# Lysines, a proline loop and a greasy patch: designing against a CoA-binding domain

Some binding sites ask for one kind of chemistry. This one asks for several at once. The target is a CoA-binding domain-containing protein from Erysipelotrichales, and the chosen site mixes positively charged lysines, exposed tyrosines, a patch of greasy side chains, and a loop whose backbone offers hydrogen-bonding groups. A binder has to answer charge with charge and grease with grease, and still leave room for the loop.

The binder is a 64-residue minibinder built from helices. Each candidate below carried one or two substitutions and was compared with the incumbent, the best design up to that point. Every verdict on binding is a prediction drawn from a modelled interface, and the structures are computed too; nothing here was measured.

Target sequence: MKSIDILRDFKNFAVLGATIDEEKYGFKIVQRLCEIGKTVYPISPKYEEVNSLKAYKSLLAIERPIDVVVFVINKKFASQYIAEMRELGIGFAWMQPGTYDDNLINDIQSLGITPIKDCVLIVSKEL

Starting binder: QEDDDDDYDKYFSRFMDLLEEAAELGPTVASAITAIANAASDATDEEAYKRLLKLAKRIVEENQ

The two are predicted to dock like this:
């Protein structure tokens, strides 16, 4: 599946690295996904709310369907969320630029998760 | 824990501006900037980070 197909066809997105700071990409990505009509679950260890949406401490805490997990975090923090994705049966990991290396991509693929290497802010402009 | 979003934005936002610019130049330049951003996320000192950012800026400038 191409990146544009993921954004067009799926509705439920979790965003790792969500923040209340409007100058940061973790905010901009939550905002953009909302603007294009997605159901968005911000994940933050710090904030109770992002972009007027309830924020969650983990993927397991959401208790609703998740189609795509968007990674806006340093790759050194990725493994716990990939394990949660495996447990929940979430099939798509959207990897923002700078969030992965070859080893992480191989780990994601070995768990049956499809990595999408692209930028939400760029791809969403072509919808 | 509180470093995961701050560390990402400190290094990544500078590269995101370049990546958005690089995307208008084509997939080859965008791929190059992505690779440099990945290397910069592993930089162990600030001078290595600055050299990688300088390289990314030069690649974008040379392809405009």
């Amino acid at each position: 599946m191409k990146s544009i197909d993921i954004l067009r066809d799926f509705k439920n997105f979790a965003v790792l690295g969500a923040t209340i700071d409007e100058e940061k990409y973790g905010f901009k990505i939550v905002q953009r996904l909302c603007e294009i009509g997605k159901t968005v679950y911000p994940i933050s260890p710090k904030y109770e709310e992002v972009n007027s949406l309830k924020a969650y401490k983990s993927l397991l805490a959401i208790e609703r369907p998740i189609d795509v997990v968007v990674f806006v975090i340093n790759k050194k923090f990725a493994s716990q969320y990939i394990a949660e994705m495996r447990e929940l049966g979430i099939g798509f990991a959207w990897m923002q630029p700078g969030t992965y290396d070859d080893n992480l991509i191989n780990d994601i693929q070995s768990l049956g998760i499809t990595p999408i290497k692209d930028c939400v802010l760029i791809v969403s402009k072509e919808l | 824990q509180e470093d995961d979003d701050d560390d990402y934005d400190k290094y990544f936002s500078r590269f995101m501006d370049l990546l958005e610019e690089a995307a208008e130049l084509g997939p080859t330049v965008a791929s190059a900037i992505t690779a440099i951003a990945n290397a910069a996320s592993d930089a162990t000192d600030e001078e290595a980070y600055k050299r990688l950012l300088k390289l990314a800026k030069r690649i974008v400038e040379e392809n405009q």

In the starting model, the binder's first helix did much of the work. Its acidic D6 and D7 formed salt bridges with the target's K24 and K76, while its L19 packed against P97 and I122. On the second helix, N38 hydrogen-bonded to the backbone of the target's G98, and D42 paired with K75.

## The tyrosine edge and the loop

The first candidate combined S13Q on helix 1 with T34A on helix 2. Against the target, the double variant was predicted to perform on a par with the incumbent, which stayed unchanged. S13 had packed on the target's Y25 and T34 on P97. The model gave no trustworthy placement for either new side chain, so the contacts can't say whether both changes were neutral or one offset the other.

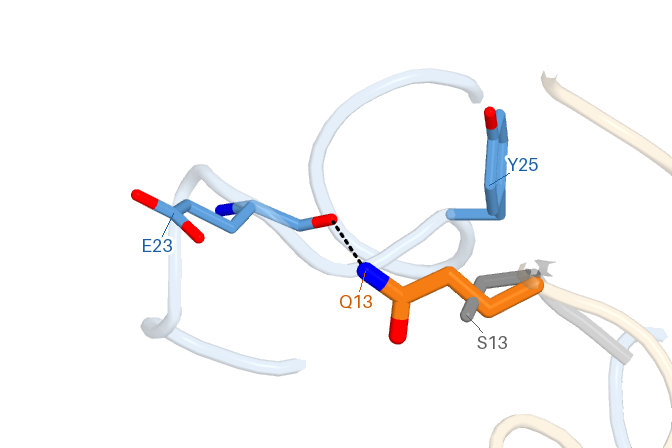
Close-up of S13Q near the target's E23 and Y25, with the old side chain gray, the new one orange and the target's residues blue. Dashes in these pictures mark polar contacts in a single prediction; a bond that most other predictions lack is treated as absent in the text.

The next candidate carried N38D, in the middle of helix 2. Its predicted affinity flag read down, and the incumbent held. N38 had hydrogen-bonded to the backbone of G98 and packed on Y100. The new contacts could not be modelled reliably, but aspartate swaps a neutral amide for a negative charge, probably a poor trade with the target's own D101 nearby.

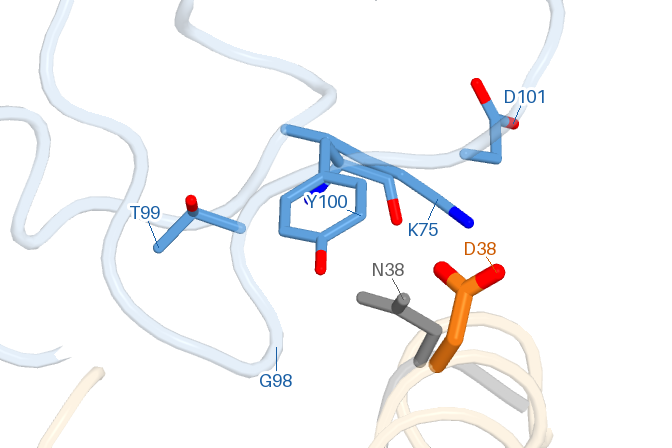
Close-up of N38D, laid onto the earlier design's pose, with the target's G98, Y100 and D101 among the residues drawn.

L19E came next, on the inner face of helix 1. Per the model, it probably lowered affinity for the target, so L19 was kept. The leucine had packed on P97 and I122, two nonpolar residues. No dependable pose emerged for the glutamate, but a charged side chain is a likely mismatch for that greasy surface.

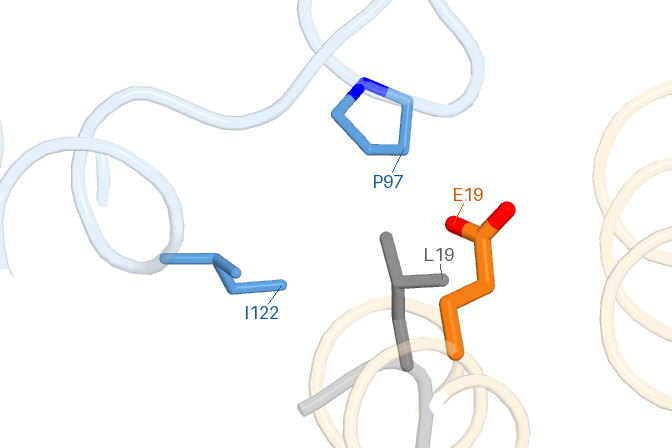
Close-up of L19E beside the target's P97 and I122.

The following candidate paired S13G with E20W, both on helix 1. Predicted affinity stood level with that of the incumbent, which was retained. S13 had packed on Y25, while E20 had only grazed L121 and I122. The tryptophan's position was uncertain, so there is no sign that its large aromatic ring found a useful partner.

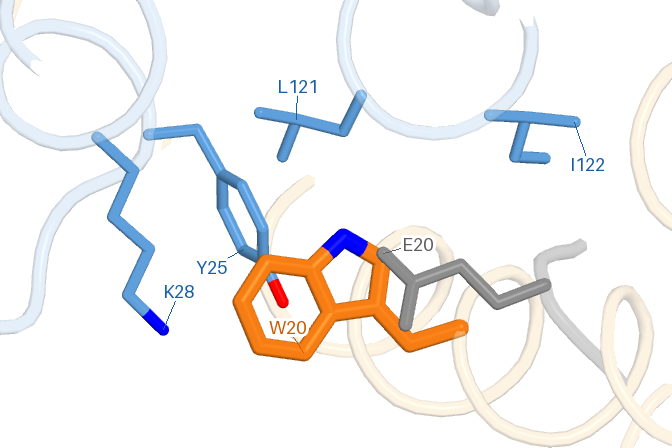
Close-up of E20W near the target's Y25, K28, L121 and I122.

Two neighbours on helix 2 changed together in the next candidate, A37S and N38H. The binder was predicted to rank alongside the incumbent, and neither substitution was carried forward. A37 had made only slight contact with G98, while N38 had held its hydrogen bond to that residue's backbone and packed on Y100. The new arrangement was not resolved with confidence. Histidine is polar and can hydrogen-bond, which may be why this pair cost nothing overall.

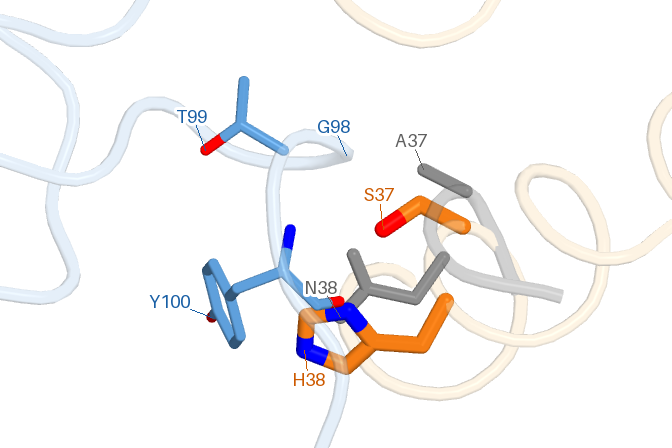
Close-up of N38H and A37S, laid onto the earlier design's pose, with the target's G98, T99 and Y100.

N38 was then changed alone, to methionine. For the N38M variant, binding to the target was predicted to deteriorate, and the asparagine stayed. The original side chain offered both a hydrogen bond to the G98 backbone and packing on Y100. Methionine's placement was unclear, but it lacks the amide's hydrogen-bonding ability, a plausible reason for the loss.

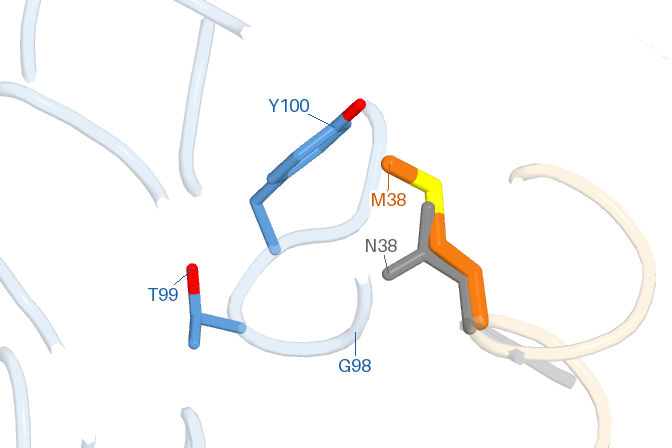
Close-up of N38M, laid onto the earlier design's pose, with the target's G98, T99 and Y100.

## From the proline to the greasy patch

One position earlier on helix 2, a candidate tested A37M. Against the target, it was predicted to perform far better than the incumbent, so it became the new one. Alanine had only brushed G98; methionine packed on P97. Elsewhere, the binder's Y8 moved its hydrogen bond from the backbone of P97 to that of G98, and E20 gained one with Y25, while D4 lost its packing on F77 and D6 its salt bridge with K24. A longer nonpolar side chain meeting a proline is the simplest explanation for the gain.

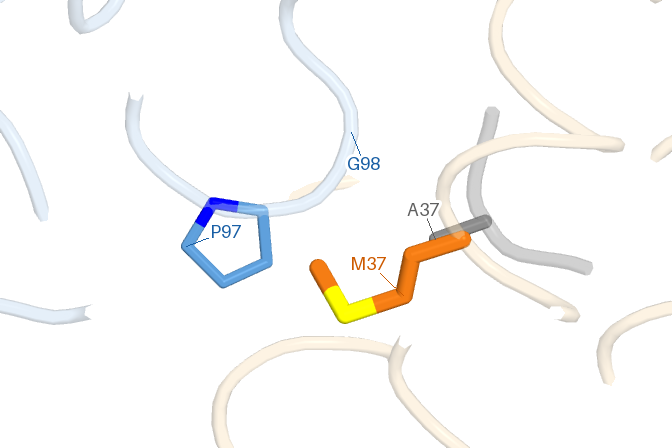
Close-up of A37M beside the target's P97 and G98.

With M37 in place, the next substitution was A23V, on helix 1. The predicted affinity flag pointed sharply down, and A23 remained. Both the alanine and the valine packed on I122, so the direct contact survived. The binder's pose shifted, however, and D17 lost its hydrogen bond to Y25. Valine's extra bulk may have forced the shift, though the contact changes alone don't account for so large a drop.

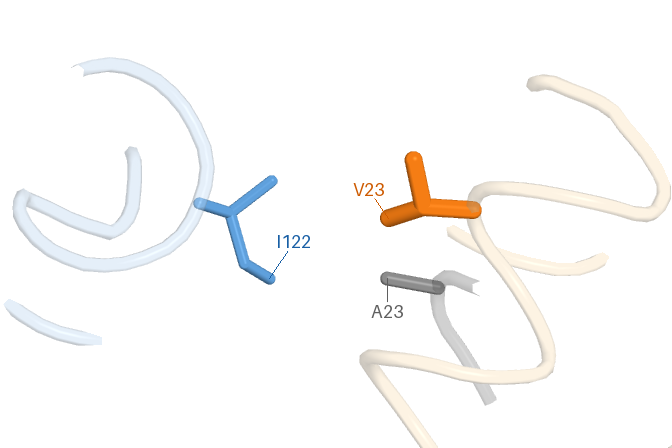
Close-up of A23V beside the target's I122.

D5G and L19F followed as a pair on helix 1. Per the model, they probably lowered affinity by a wide margin, so neither was kept. D5 had sat near K76, whereas the glycine only skimmed G17 and V72. F19 still packed on P97 and I122 and added C119. Yet the pose moved, and the binder gave up hydrogen bonds from Y8 to the G98 backbone and from D17 to Y25. The larger ring may have been hard to fit, but the loss of D5's charge could have contributed just as well.

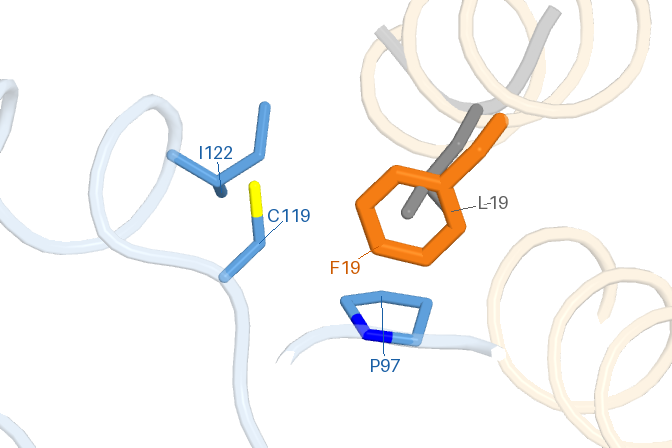
Close-up of L19F beside the target's P97, C119 and I122.

Another helix 1 pair, F12E and L19R, put charge at two greasy positions. Predicted affinity stood far below that of the incumbent, which was left as it was. F12 had packed on G98 and L19 on P97 and I122. Neither new side chain could be placed securely, but exchanging two nonpolar side chains for charged ones probably weakened the greasy contact. The pair can't show which change cost more.

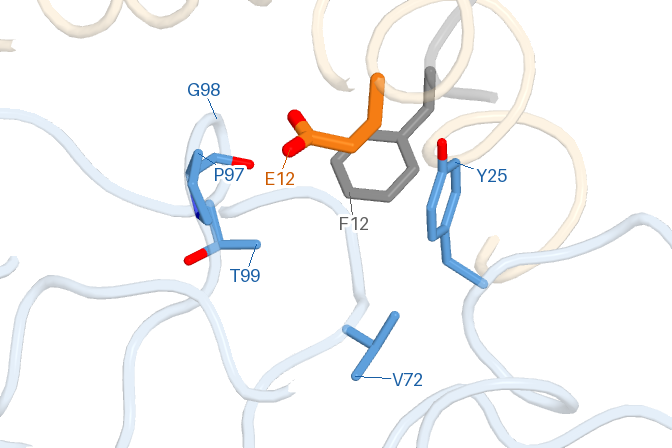
Close-up of F12E, with the target's Y25, V72, P97, G98 and T99.

## The tyrosine and lysine around helix 2

N38 changed again, this time to leucine in the A37M background. With N38L, the binder was predicted to rank far below the incumbent, so N38 was retained. By now the asparagine hydrogen-bonded to both Y100 and the G98 backbone, and also packed on Y100. The leucine had no reliable pose, but it can't form side-chain hydrogen bonds, which fits the drop.

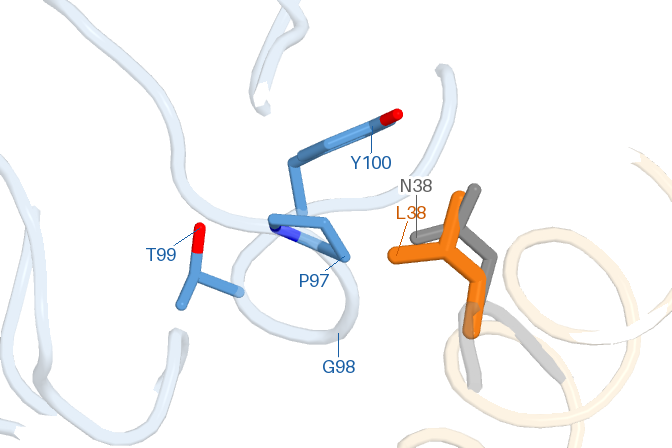
Close-up of N38L, laid onto the earlier design's pose, with the target's P97, G98, T99 and Y100.

Further along helix 2, S41D added an acid near the target's K75. For this variant, binding was predicted to deteriorate, and S41 stayed. The serine had made only light contact with K75, G98 and Y100. D41 did form a salt bridge with K75, but D42 lost the one it already had. The pose shifted as well, and Y8 lost its hydrogen bond to the G98 backbone. The new acid seems to have replaced an existing charge pair without adding a second.

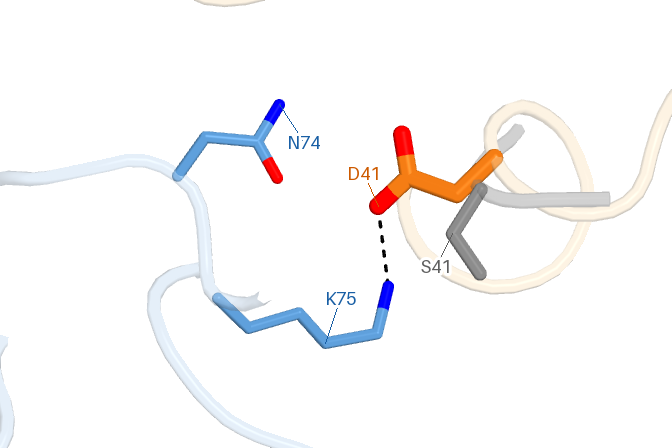
Close-up of S41D near the target's N74 and K75, with the old binder laid onto the new pose.

The same serine was next changed to isoleucine. Against the target, the S41I form was predicted to perform worse than the incumbent, and it was not carried forward. I41 packed on K75, and D3 and D6 gained salt bridges with K46 and K24. But the pose shifted, and Y8 lost its hydrogen bond to the G98 backbone, as E20 did its bond to Y25. Bulk at this position may disturb the fit, despite the new contacts.

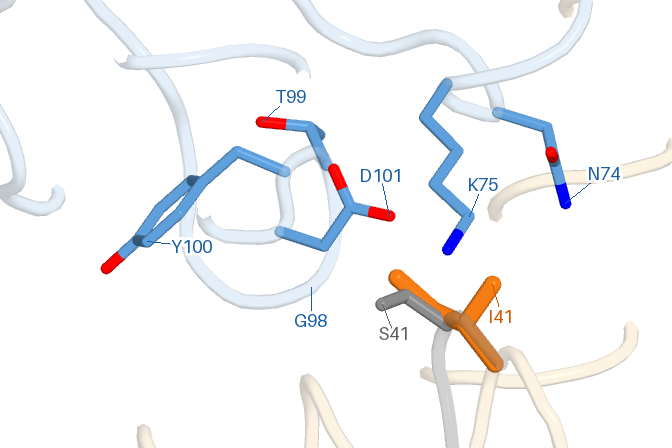
Close-up of S41I, with the target's K75, G98 and Y100 among the residues drawn.

## Back along helix 1

Y8E replaced an aromatic side chain near the start of helix 1. The predicted affinity flag read flat, and the incumbent kept its tyrosine. Y8 had packed on N74 and hydrogen-bonded to the backbone of G98; E8 only skimmed N74. Other contacts changed too: T34 packed on P97, and N38 gained a hydrogen bond to the backbone of T99, while D17 lost its bond to Y25. These gains may have offset the loss of the tyrosine's contacts.

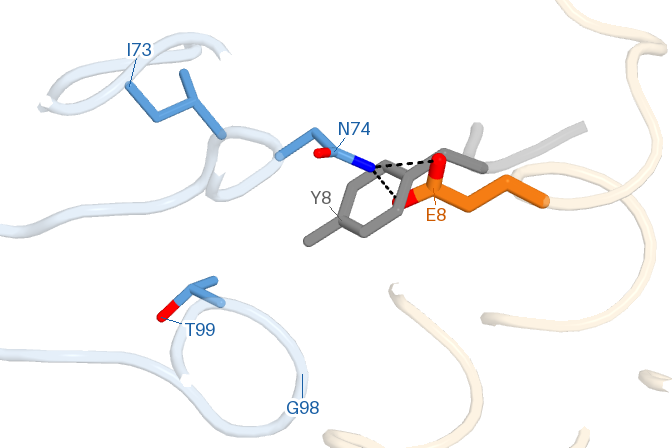
Close-up of Y8E, with the target's I73, N74, G98 and T99.

S13L and L19V then changed together. Per the model, the pair probably lowered affinity severely, so S13 and L19 remained. S13 had packed on Y25, and L19 on P97 and I122. The replacements could not be placed with confidence. Valine is shorter than leucine and may fill the greasy contact less well, but the leucine at position 13 could equally be to blame.

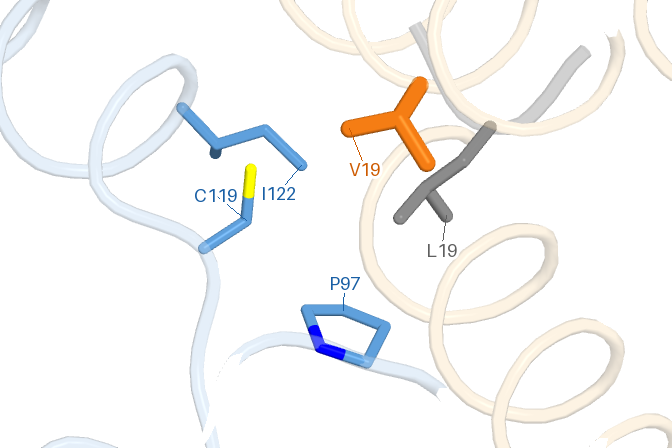
Close-up of L19V beside the target's P97, C119 and I122.

On helix 2, D42W removed an acid that faced K75. Predicted affinity stood below that of the incumbent, which held its place. D42 had paired with K75 despite sitting close to the target's like-charged D101. Tryptophan packed on D101 instead, and the pose shifted. Losing the opposite-charge pair with K75 is a likely cost, one that relief from D101 did not repay.

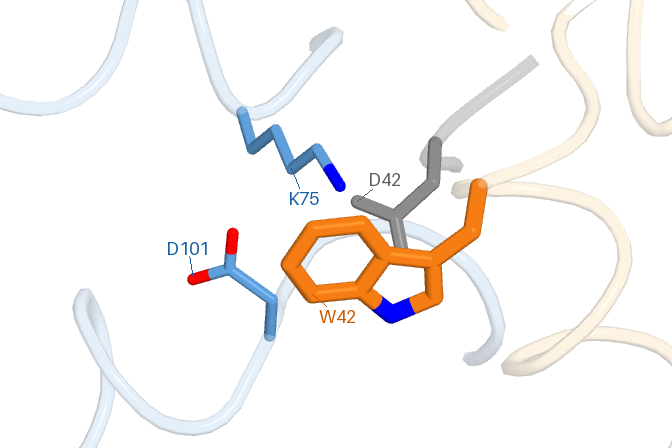
Close-up of D42W near the target's K75 and D101.

## Away from the contacts, and back to S13

The next candidate joined D6E on helix 1 with A39K on helix 2. The binder was predicted to rank above the incumbent, and both substitutions were carried forward. Neither position had a steady target contact before or after. D6E kept the negative charge and A39K added a positive one, while T34 came to pack on P97. That contact may have helped, but the model doesn't show how either substitution produced it, or which one mattered.

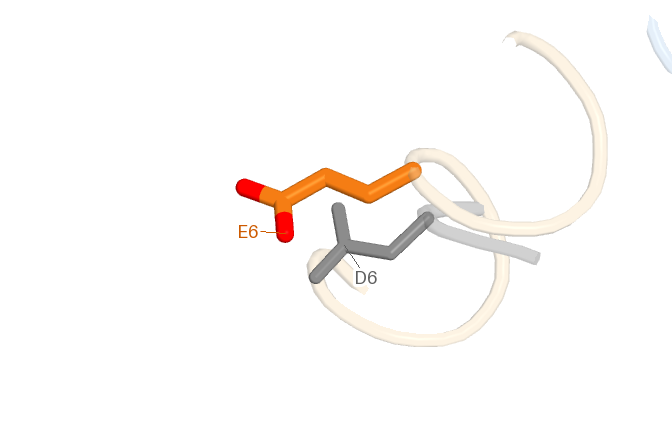
Close-up of D6E, with no target residue near enough to be drawn.

S13Q then returned, alone and with T34 intact. For this variant, binding to the target was predicted to improve greatly, and it became the incumbent. S13 had merely skimmed E23, K24 and Y25, whereas Q13 packed on K24 and hydrogen-bonded to the backbone of Y25. F12 moved from G98 to V72, and D17 packed on Y25, at the cost of D5's salt bridge with K76. Glutamine's longer polar side chain probably suits this stretch of loop.

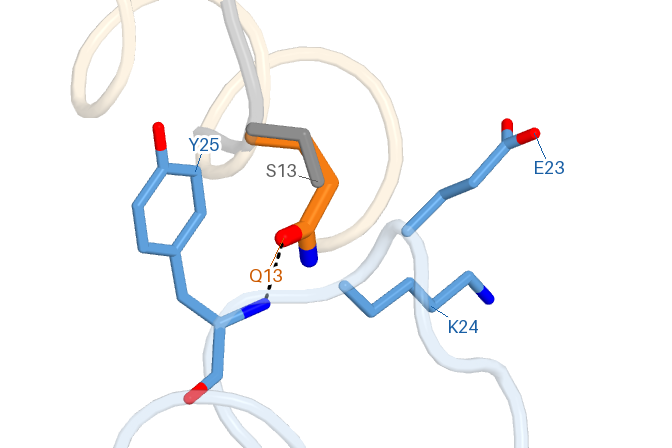
Close-up of S13Q beside the target's E23, K24 and Y25.

A final candidate changed helix 3 with L53Y. Against the target, it was predicted to perform far worse than the incumbent, so L53 stayed. Neither side chain had a steady target contact. E6 gained a salt bridge with K24, but Y8 lost its hydrogen bond to the G98 backbone and F12 its packing on V72. The contacts don't explain the size of the drop; a larger, more polar side chain may have disturbed the binder itself.

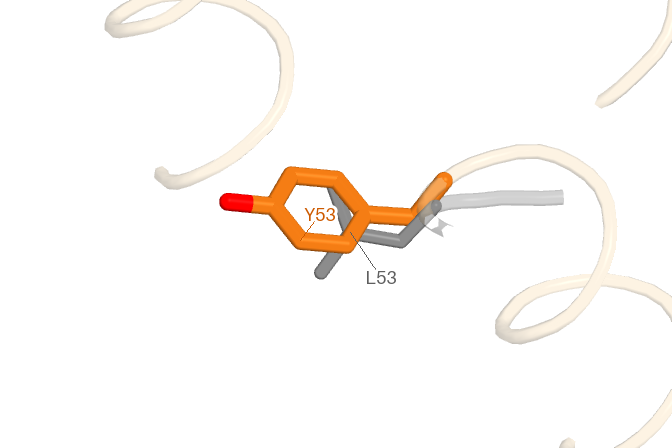
Close-up of L53Y, with no target residue near enough to be drawn.

## The design that came through

The overall best design carried D6E, S13Q, A37M and A39K, and was predicted to bind far better than the starting point.

Final binder: QEDDDEDYDKYFQRFMDLLEEAAELGPTVASAITAIMNKASDATDEEAYKRLLKLAKRIVEENQ

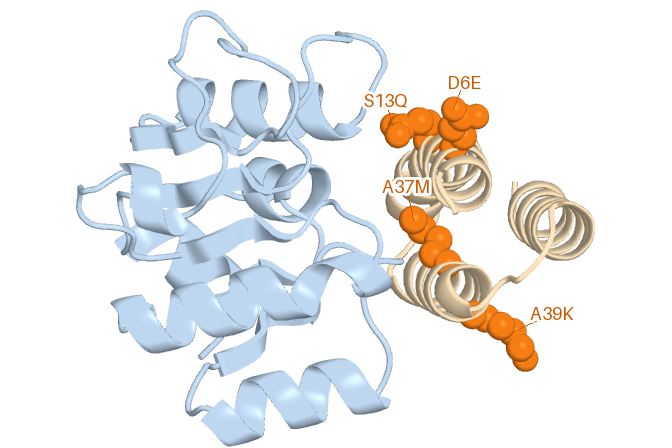
The whole final complex, with the target pale blue, the binder pale orange and the side chains that differ from the start shown as orange spheres.

## What this target wants from a binder

The predictions favor a nonpolar side chain at position 37, long enough to pack on the target's P97. Methionine did this, while alanine barely touched the loop. At position 19 they favor leucine against P97 and I122. Glutamate alone was predicted to be worse, and phenylalanine, arginine and valine all appeared in poor pairs, though their partners share the doubt. Position 23 appears to want a small side chain, since valine kept the contact with I122 and still fared far worse.

Position 38 calls for a polar, uncharged side chain that can hydrogen-bond near G98 and Y100. Asparagine outranked aspartate, methionine and leucine, while histidine was tolerated alongside A37S. At position 13, glutamine reached K24 and the backbone of Y25 to good effect in the later design, although its earlier pairing with T34A brought no gain.

Charge matters around K75. The predictions favor keeping D42 as its partner and S41 as a small neighbour, because both a second acid and a bulky isoleucine at 41 were predicted to hurt. Y8 looks more negotiable, since glutamate there left the ranking unchanged.

The things to avoid are charge against the greasy patch, greasy side chains in place of N38, and extra bulk where the helices sit close to the target. The helix 3 result adds a caution: a substitution far from the interface can still be predicted to spoil it.